The target is a histidine kinase from Flavobacterium.

Target sequence: MITMGLFGKKEKKIFKEFSKKSVEYLTDINKDTDELLEELQESYSENRFAIPEFMNLIESIKAKISFEESEKLEELSKKIVQIKKCAKKSVSAVAELSRNQRKTTREAIREFNEFVES

Starting minibinder sequence: NDDDSSSEASLFVYKSIMRVILTGKRRDVAAEIAKIQQGIGNSEESMKRQQALVAELKRLTAEFQAAMQ

All structures and effects described here are predictions from computation, and none has been checked by experiment.

The first candidate has valine in place of Ile17, a residue in the binder's first helix that rests against the target's Phe18. The predicted effect is negative, so the starting sequence remains the working design. No reliable bound arrangement emerges for the variant. Valine is one carbon smaller than isoleucine and may simply fall short of the aromatic ring.

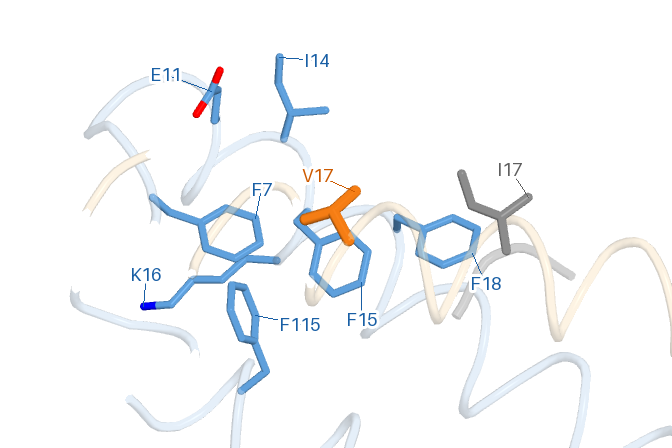
Valine (orange) in place of Ile17 (gray), overlaid on the earlier design's pose, with target residues including Phe15 and Phe18 in blue. The close-ups each come from a single predicted structure, whose polar contacts are dashed; the text goes by what most predictions agree on, which may be fewer bonds.

Further along the same helix, a candidate puts isoleucine in place of Arg26, which lies against the target's Leu97 and hydrogen bonds to its Asn100. This is expected to be a weaker binder, and arginine stays. The variant's placement on the target is uncertain, but an isoleucine side chain cannot donate a hydrogen bond, which plausibly accounts for part of the loss.

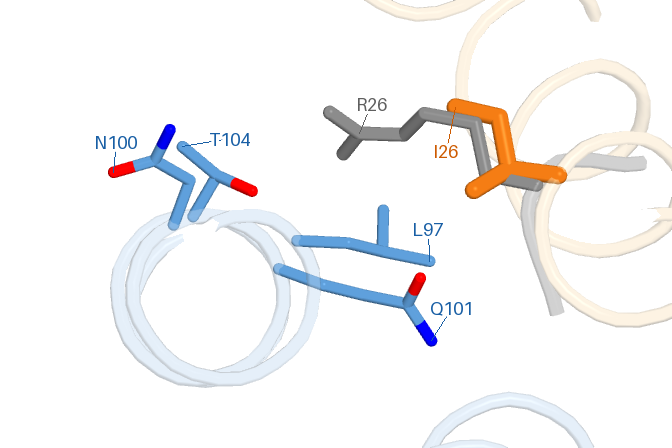
Isoleucine in place of Arg26, with target residues Leu97, Asn100, Gln101 and Thr104.

Now consider leucine in place of Arg26, again removing the side chain that meets the target's Leu97 and Asn100. The predicted effect is strongly negative, and the replacement is dropped. Like isoleucine, leucine offers only hydrocarbon to a site that is partly polar. With no dependable structure for either variant, it is unclear why leucine fares worse.

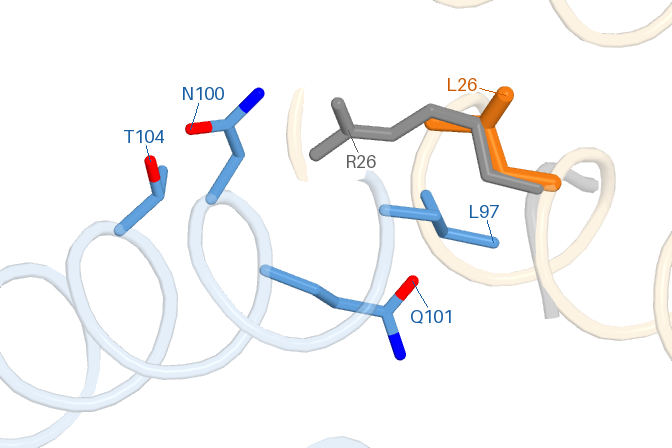
Leucine in place of Arg26, near the target's Leu97 and Asn100.

The next candidate carries methionine in place of Ser16, a small polar residue of the first helix that touches the target's Phe15 and Phe112. It is expected to be a stronger binder and becomes the working design. Methionine keeps those aromatic neighbors and also reaches the target's Ala108 and Glu111, while the binder's Ala9 gains contact with target Phe7. A long, flexible, nonpolar side chain probably fills this largely hydrophobic space better than serine does. Methionine is also generally more at home in a helix.

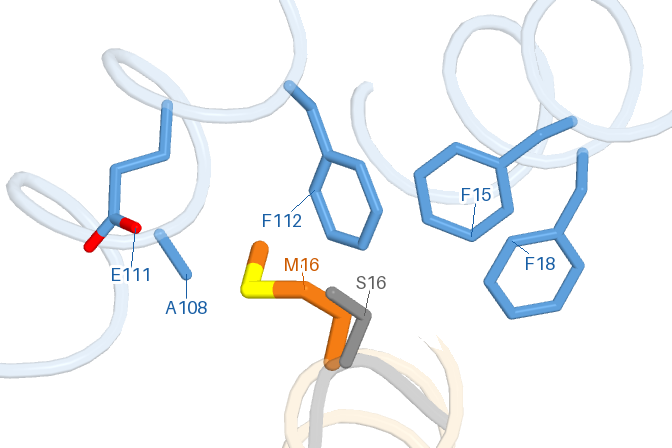
Methionine in place of Ser16, among target residues Phe15, Ala108, Glu111 and Phe112.

One helical turn earlier comes isoleucine in place of Phe12, whose ring lies against the target's Ile2, Phe7 and Phe15. Here the predicted effect is negative, and phenylalanine is retained. Isoleucine reaches only Ile2. Nearby, the binder's Glu8 loses target Leu6, and its Met16 loses target Phe15 and Glu111. The broad ring seems to span a gap that a shorter, branched side chain cannot, and it may help seat its neighbors too.

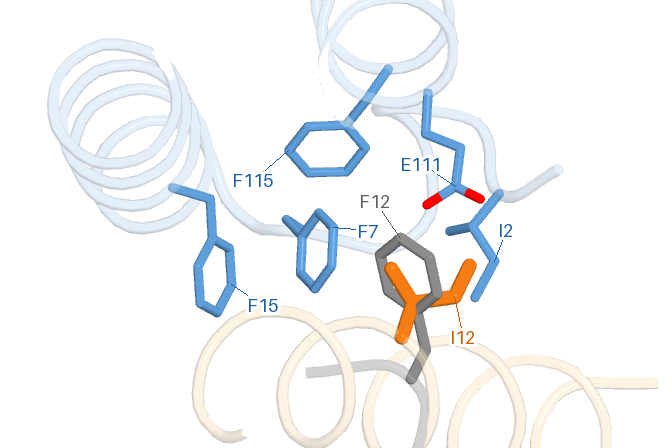
Isoleucine in place of Phe12, with the target's Ile2, Phe7 and Phe15.

Near the end of the binder's second helix, a candidate has histidine in place of Met68, which only grazes the target's Thr104. Weaker binding is expected, so methionine stays. Histidine brushes target Glu107 instead. Farther away, the binder's Gln50 and Val54 lose, respectively, their hydrogen bond and packing with target Ser90, and its Gln37 shifts a hydrogen bond from the backbone of target Ala87 to that of Leu40. The faint local contacts do not explain the result, though the distant changes may reflect a shift in how the binder sits.

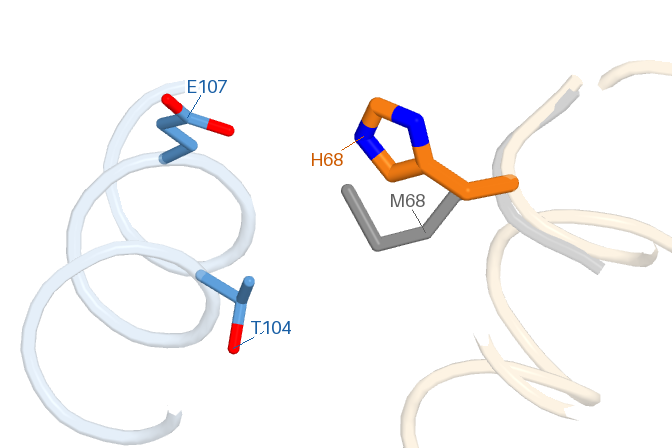
Histidine in place of Met68, beside target residues Thr104 and Glu107.

At the other end of that helix, take tyrosine in place of Met47, which nestles against the target's Gln82, Ile83 and Cys86. The predicted effect is about neutral, and the working design is unchanged. Tyrosine keeps Gln82 and Cys86 but gives up Ile83. The binder's Arg27 adds packing against target Asp32, and its Gln37 again trades the backbone of target Ala87 for that of Leu40. This site appears to accept either large side chain without rewarding the ring.

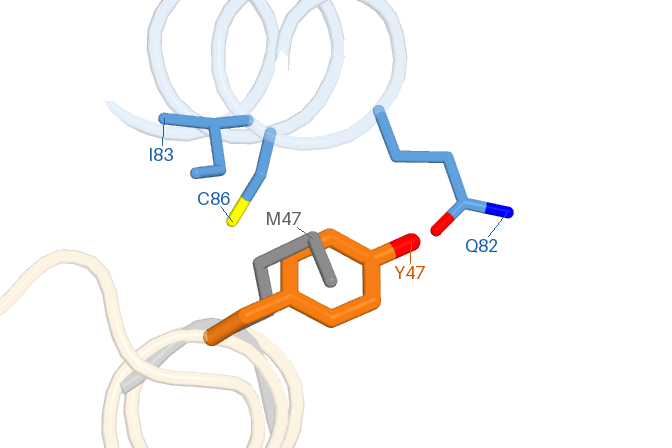
Tyrosine in place of Met47, with the target's Gln82, Ile83 and Cys86.

Another candidate in the second helix puts asparagine in place of Phe64, which leans on the target's Thr104. It is expected to be a much weaker binder and is set aside. The complex cannot be modelled with confidence. A small polar amide probably substitutes poorly for a hydrophobic side chain here, and asparagine's low preference for helices may add to the cost.

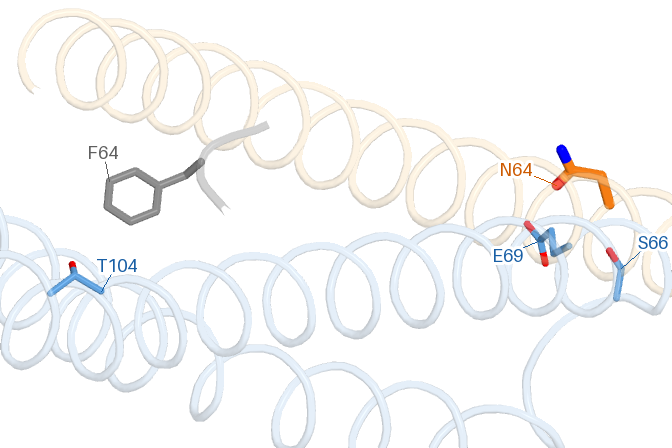
Asparagine in place of Phe64, overlaid on the earlier design's pose, with target residues including Thr104.

Back in the first helix, the next replacement is phenylalanine in place of Arg19, which touches the target's Ala108 and forms a salt bridge with its Glu111. The predicted effect is negative, and arginine is kept. The ring finds ample company in target Leu26, Thr104, Thr105 and Ala108, but the salt bridge disappears. The binder's Met16 also loses Glu111, and its Gln50 no longer hydrogen bonds to target Ser90. Added nonpolar contact apparently fails to repay the loss of a well-placed charge pair.

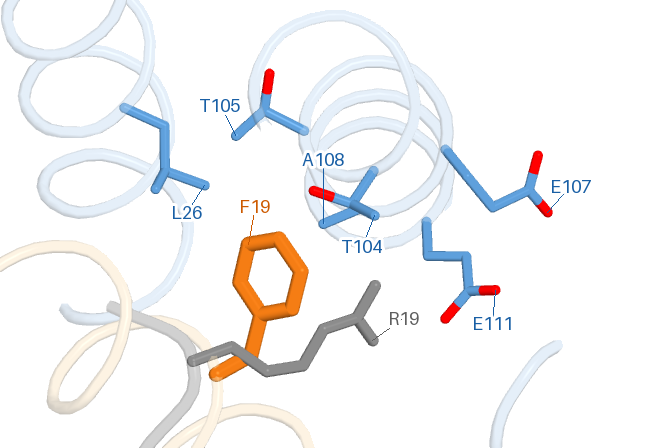
Phenylalanine in place of Arg19, near target residues Leu26, Thr105, Ala108 and Glu111.

Returning to the binder residue that leans on target Thr104, a candidate has leucine in place of Phe64. The predicted effect is positive, and Leu64 joins Met16 in the working design. Leucine touches the same threonine, so the contacts alone do not explain the gain. Together with the asparagine result, it suggests that this position needs hydrophobic character but no ring, with leucine perhaps helping through its strong preference for helices.

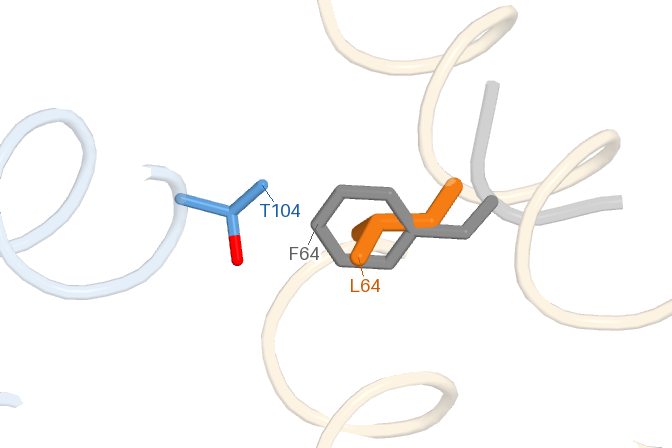
Leucine in place of Phe64, next to the target's Thr104.

The following candidate combines tryptophan in place of Phe12, isoleucine in place of Met16 and valine in place of Leu57. In the first helix, Phe12 meets the target's Ile2, Phe7 and Phe15, and Met16 meets its Phe15, Glu111 and Phe112. In the second, Leu57 lightly brushes target Ala93 and Leu97. A much weaker binder is expected, and none of these replacements is carried forward. There is no trustworthy bound structure to inspect. Tryptophan may be too bulky, and isoleucine and valine may lack reach, but the loss cannot be assigned to any one of them.

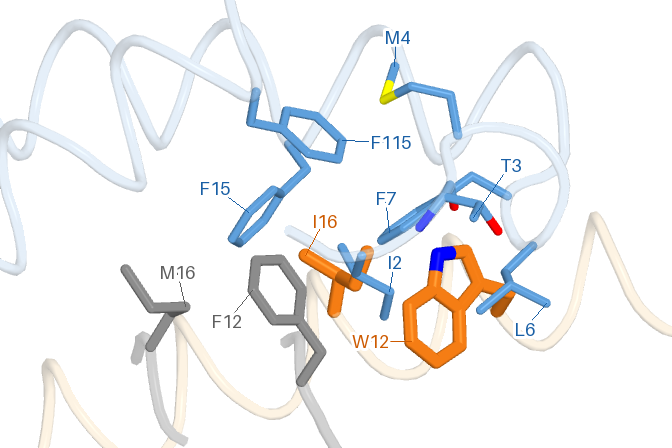
Tryptophan in place of Phe12 and isoleucine in place of Met16, overlaid on the earlier design's pose near target Ile2, Phe7, Phe15 and Phe115.

Next is lysine in place of Arg26, the binder's partner for target Leu97 and Asn100. The predicted effect is strongly negative, leaving the working design as it was. The variant finds no convincing position on the target. Since lysine preserves the positive charge, charge alone seems insufficient. Arginine's longer reach and flat guanidinium group, with its particular hydrogen-bonding geometry, may be what matters.

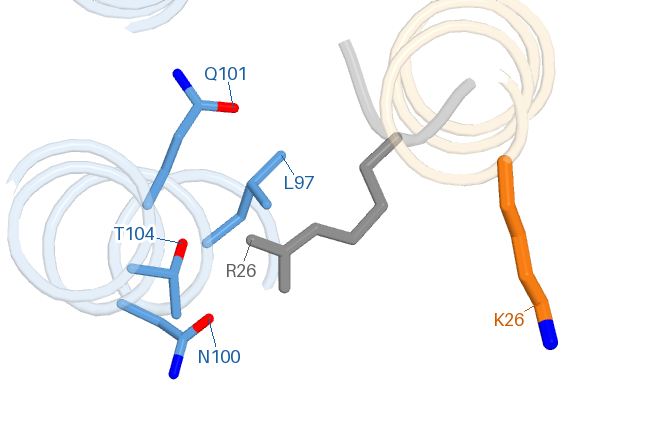
Lysine in place of Arg26, overlaid on the earlier design's pose beside target Leu97, Asn100 and Gln101.

With aspartate in place of Arg26, the same packing against target Leu97 and hydrogen bond to Asn100 are in question. This candidate is expected to be a far weaker binder and is not kept. Its contacts cannot be assigned reliably. Aspartate is short and negatively charged, so it probably supplies neither the long stem that lies along the leucine nor a donor for the asparagine.

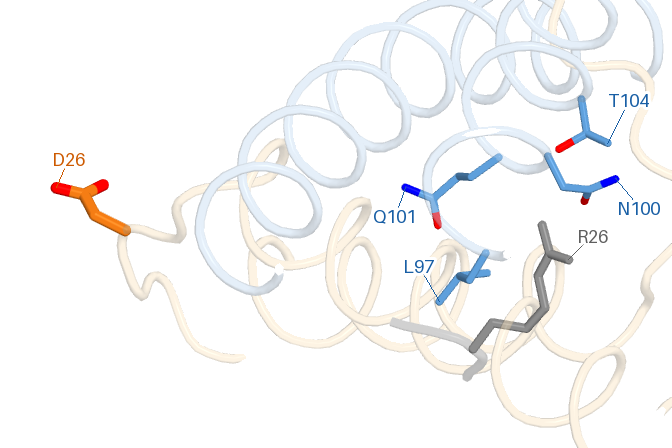
Aspartate in place of Arg26, overlaid on the earlier design's pose with the target's Leu97 and Asn100.

A turn further along the first helix, a candidate has isoleucine in place of Ala30, whose methyl group sits against the target's Val94. The predicted effect is negative, so alanine remains. Isoleucine touches target Leu36 and Leu97 as well as Val94, and the binder's Arg26 gains a hydrogen bond to target Gln101. However, the binder's Ile33 loses Val94 and its Leu64 loses target Thr104. Extra bulk at an already snug spot may prop the surfaces apart elsewhere.

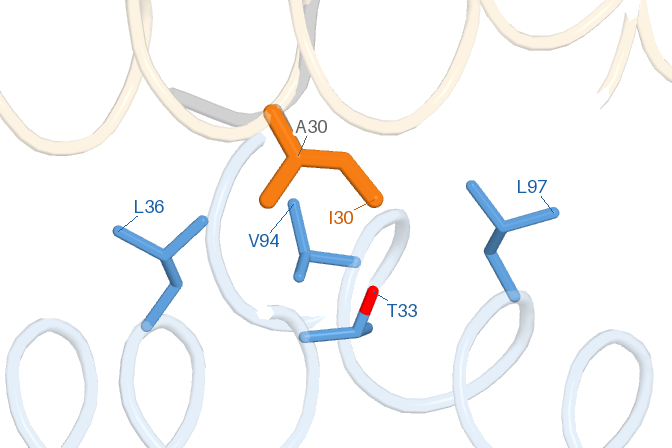
Isoleucine in place of Ala30, among target residues Thr33, Leu36, Val94 and Leu97.

Another candidate combines leucine in place of Val20, leucine in place of Ala34 and glycine in place of Ile40. In the binder's first helix, Val20 touches target Tyr25 and Phe112, and Ala34 touches target Leu40. Ile40, in the binder's loop, has no consistent partner on the target. This is expected to be a stronger binder, and all three replacements enter the working design.

Leu20 keeps the earlier contacts and adds the target's Phe18, Ser22 and Leu26, while Leu34 spans target Leu36, Glu39 and Leu40. Gly40 only skims target Asn47 and Lys84. The binder's Gln37 gains a backbone hydrogen bond with target Ser43, although its Glu8 and Ala9 lose target Leu6 and its Phe12 loses target Phe15. The leucines plausibly fill spare hydrophobic space, and glycine may ease the turn between the helices, but their separate contributions are unknown.

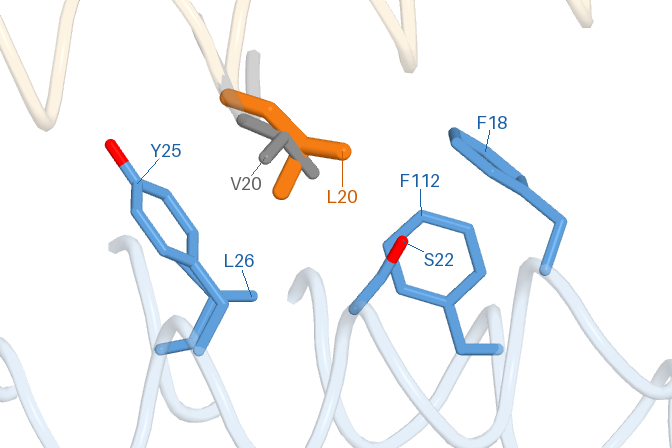
Leucine in place of Val20, with the target's Phe18, Ser22, Tyr25, Leu26 and Phe112.

In the middle of the first helix, consider serine in place of Thr23, which fits against the target's Leu26, Ile29 and Gln101. Predicted binding is essentially unchanged, and threonine stays. Serine makes only light contact with those residues, but the binder's Phe12 picks up target Phe15 and Phe112, and its Arg26 hydrogen bonds to Gln101. These gains may offset the missing methyl group.

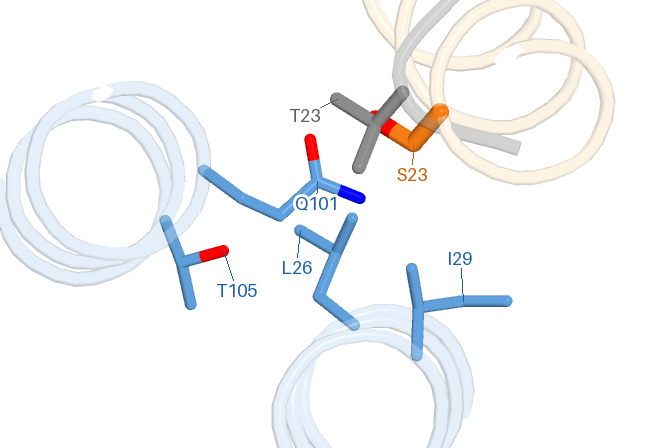
Serine in place of Thr23, near target residues Leu26, Ile29 and Gln101.

The best design overall carries Met16, Leu20, Leu34, Gly40 and Leu64. It is expected to be a much stronger binder than the starting sequence, and its interface is modelled with confidence.

Its sequence: NDDDSSSEASLFVYKMIMRLILTGKRRDVAAEILKIQQGGGNSEESMKRQQALVAELKRLTAELQAAMQ

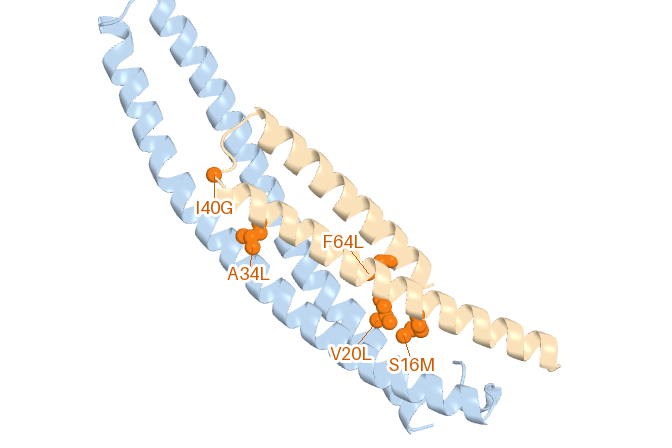
The whole final complex, with the target in pale blue, the binder in pale orange and the side chains that differ from the start as orange spheres.

For this target, the predictions favor a long hydrophobic face on the binder's first helix, with each side chain sized to its site. Phenylalanine at 12, methionine at 16 and isoleucine at 17 suit the region around the target's Phe15, Phe18, Phe112 and Phe115. Leucines at 20 and 34, favored as a set with glycine at loop position 40, extend that face along target Tyr25, Leu26, Leu36 and Leu40. Position 30 does better with alanine than with bulkier isoleucine, while 23 accepts threonine or serine. On the second helix, leucine is preferred at 64 and methionine at 68, both by target Thr104, and 47 takes methionine or tyrosine.

The predictions also favor keeping specific polar partners beside this face: arginine at 19 for the salt bridge to target Glu111, and arginine at 26 for target Leu97 and Asn100, where even lysine is a poor substitute. They argue against trading these arginines for hydrophobic residues, shrinking the side chains at 12 or 17, or placing a small polar residue at 64. As positions 19 and 30 show, a side chain that touches more of the target can still lower predicted binding when other interactions are lost.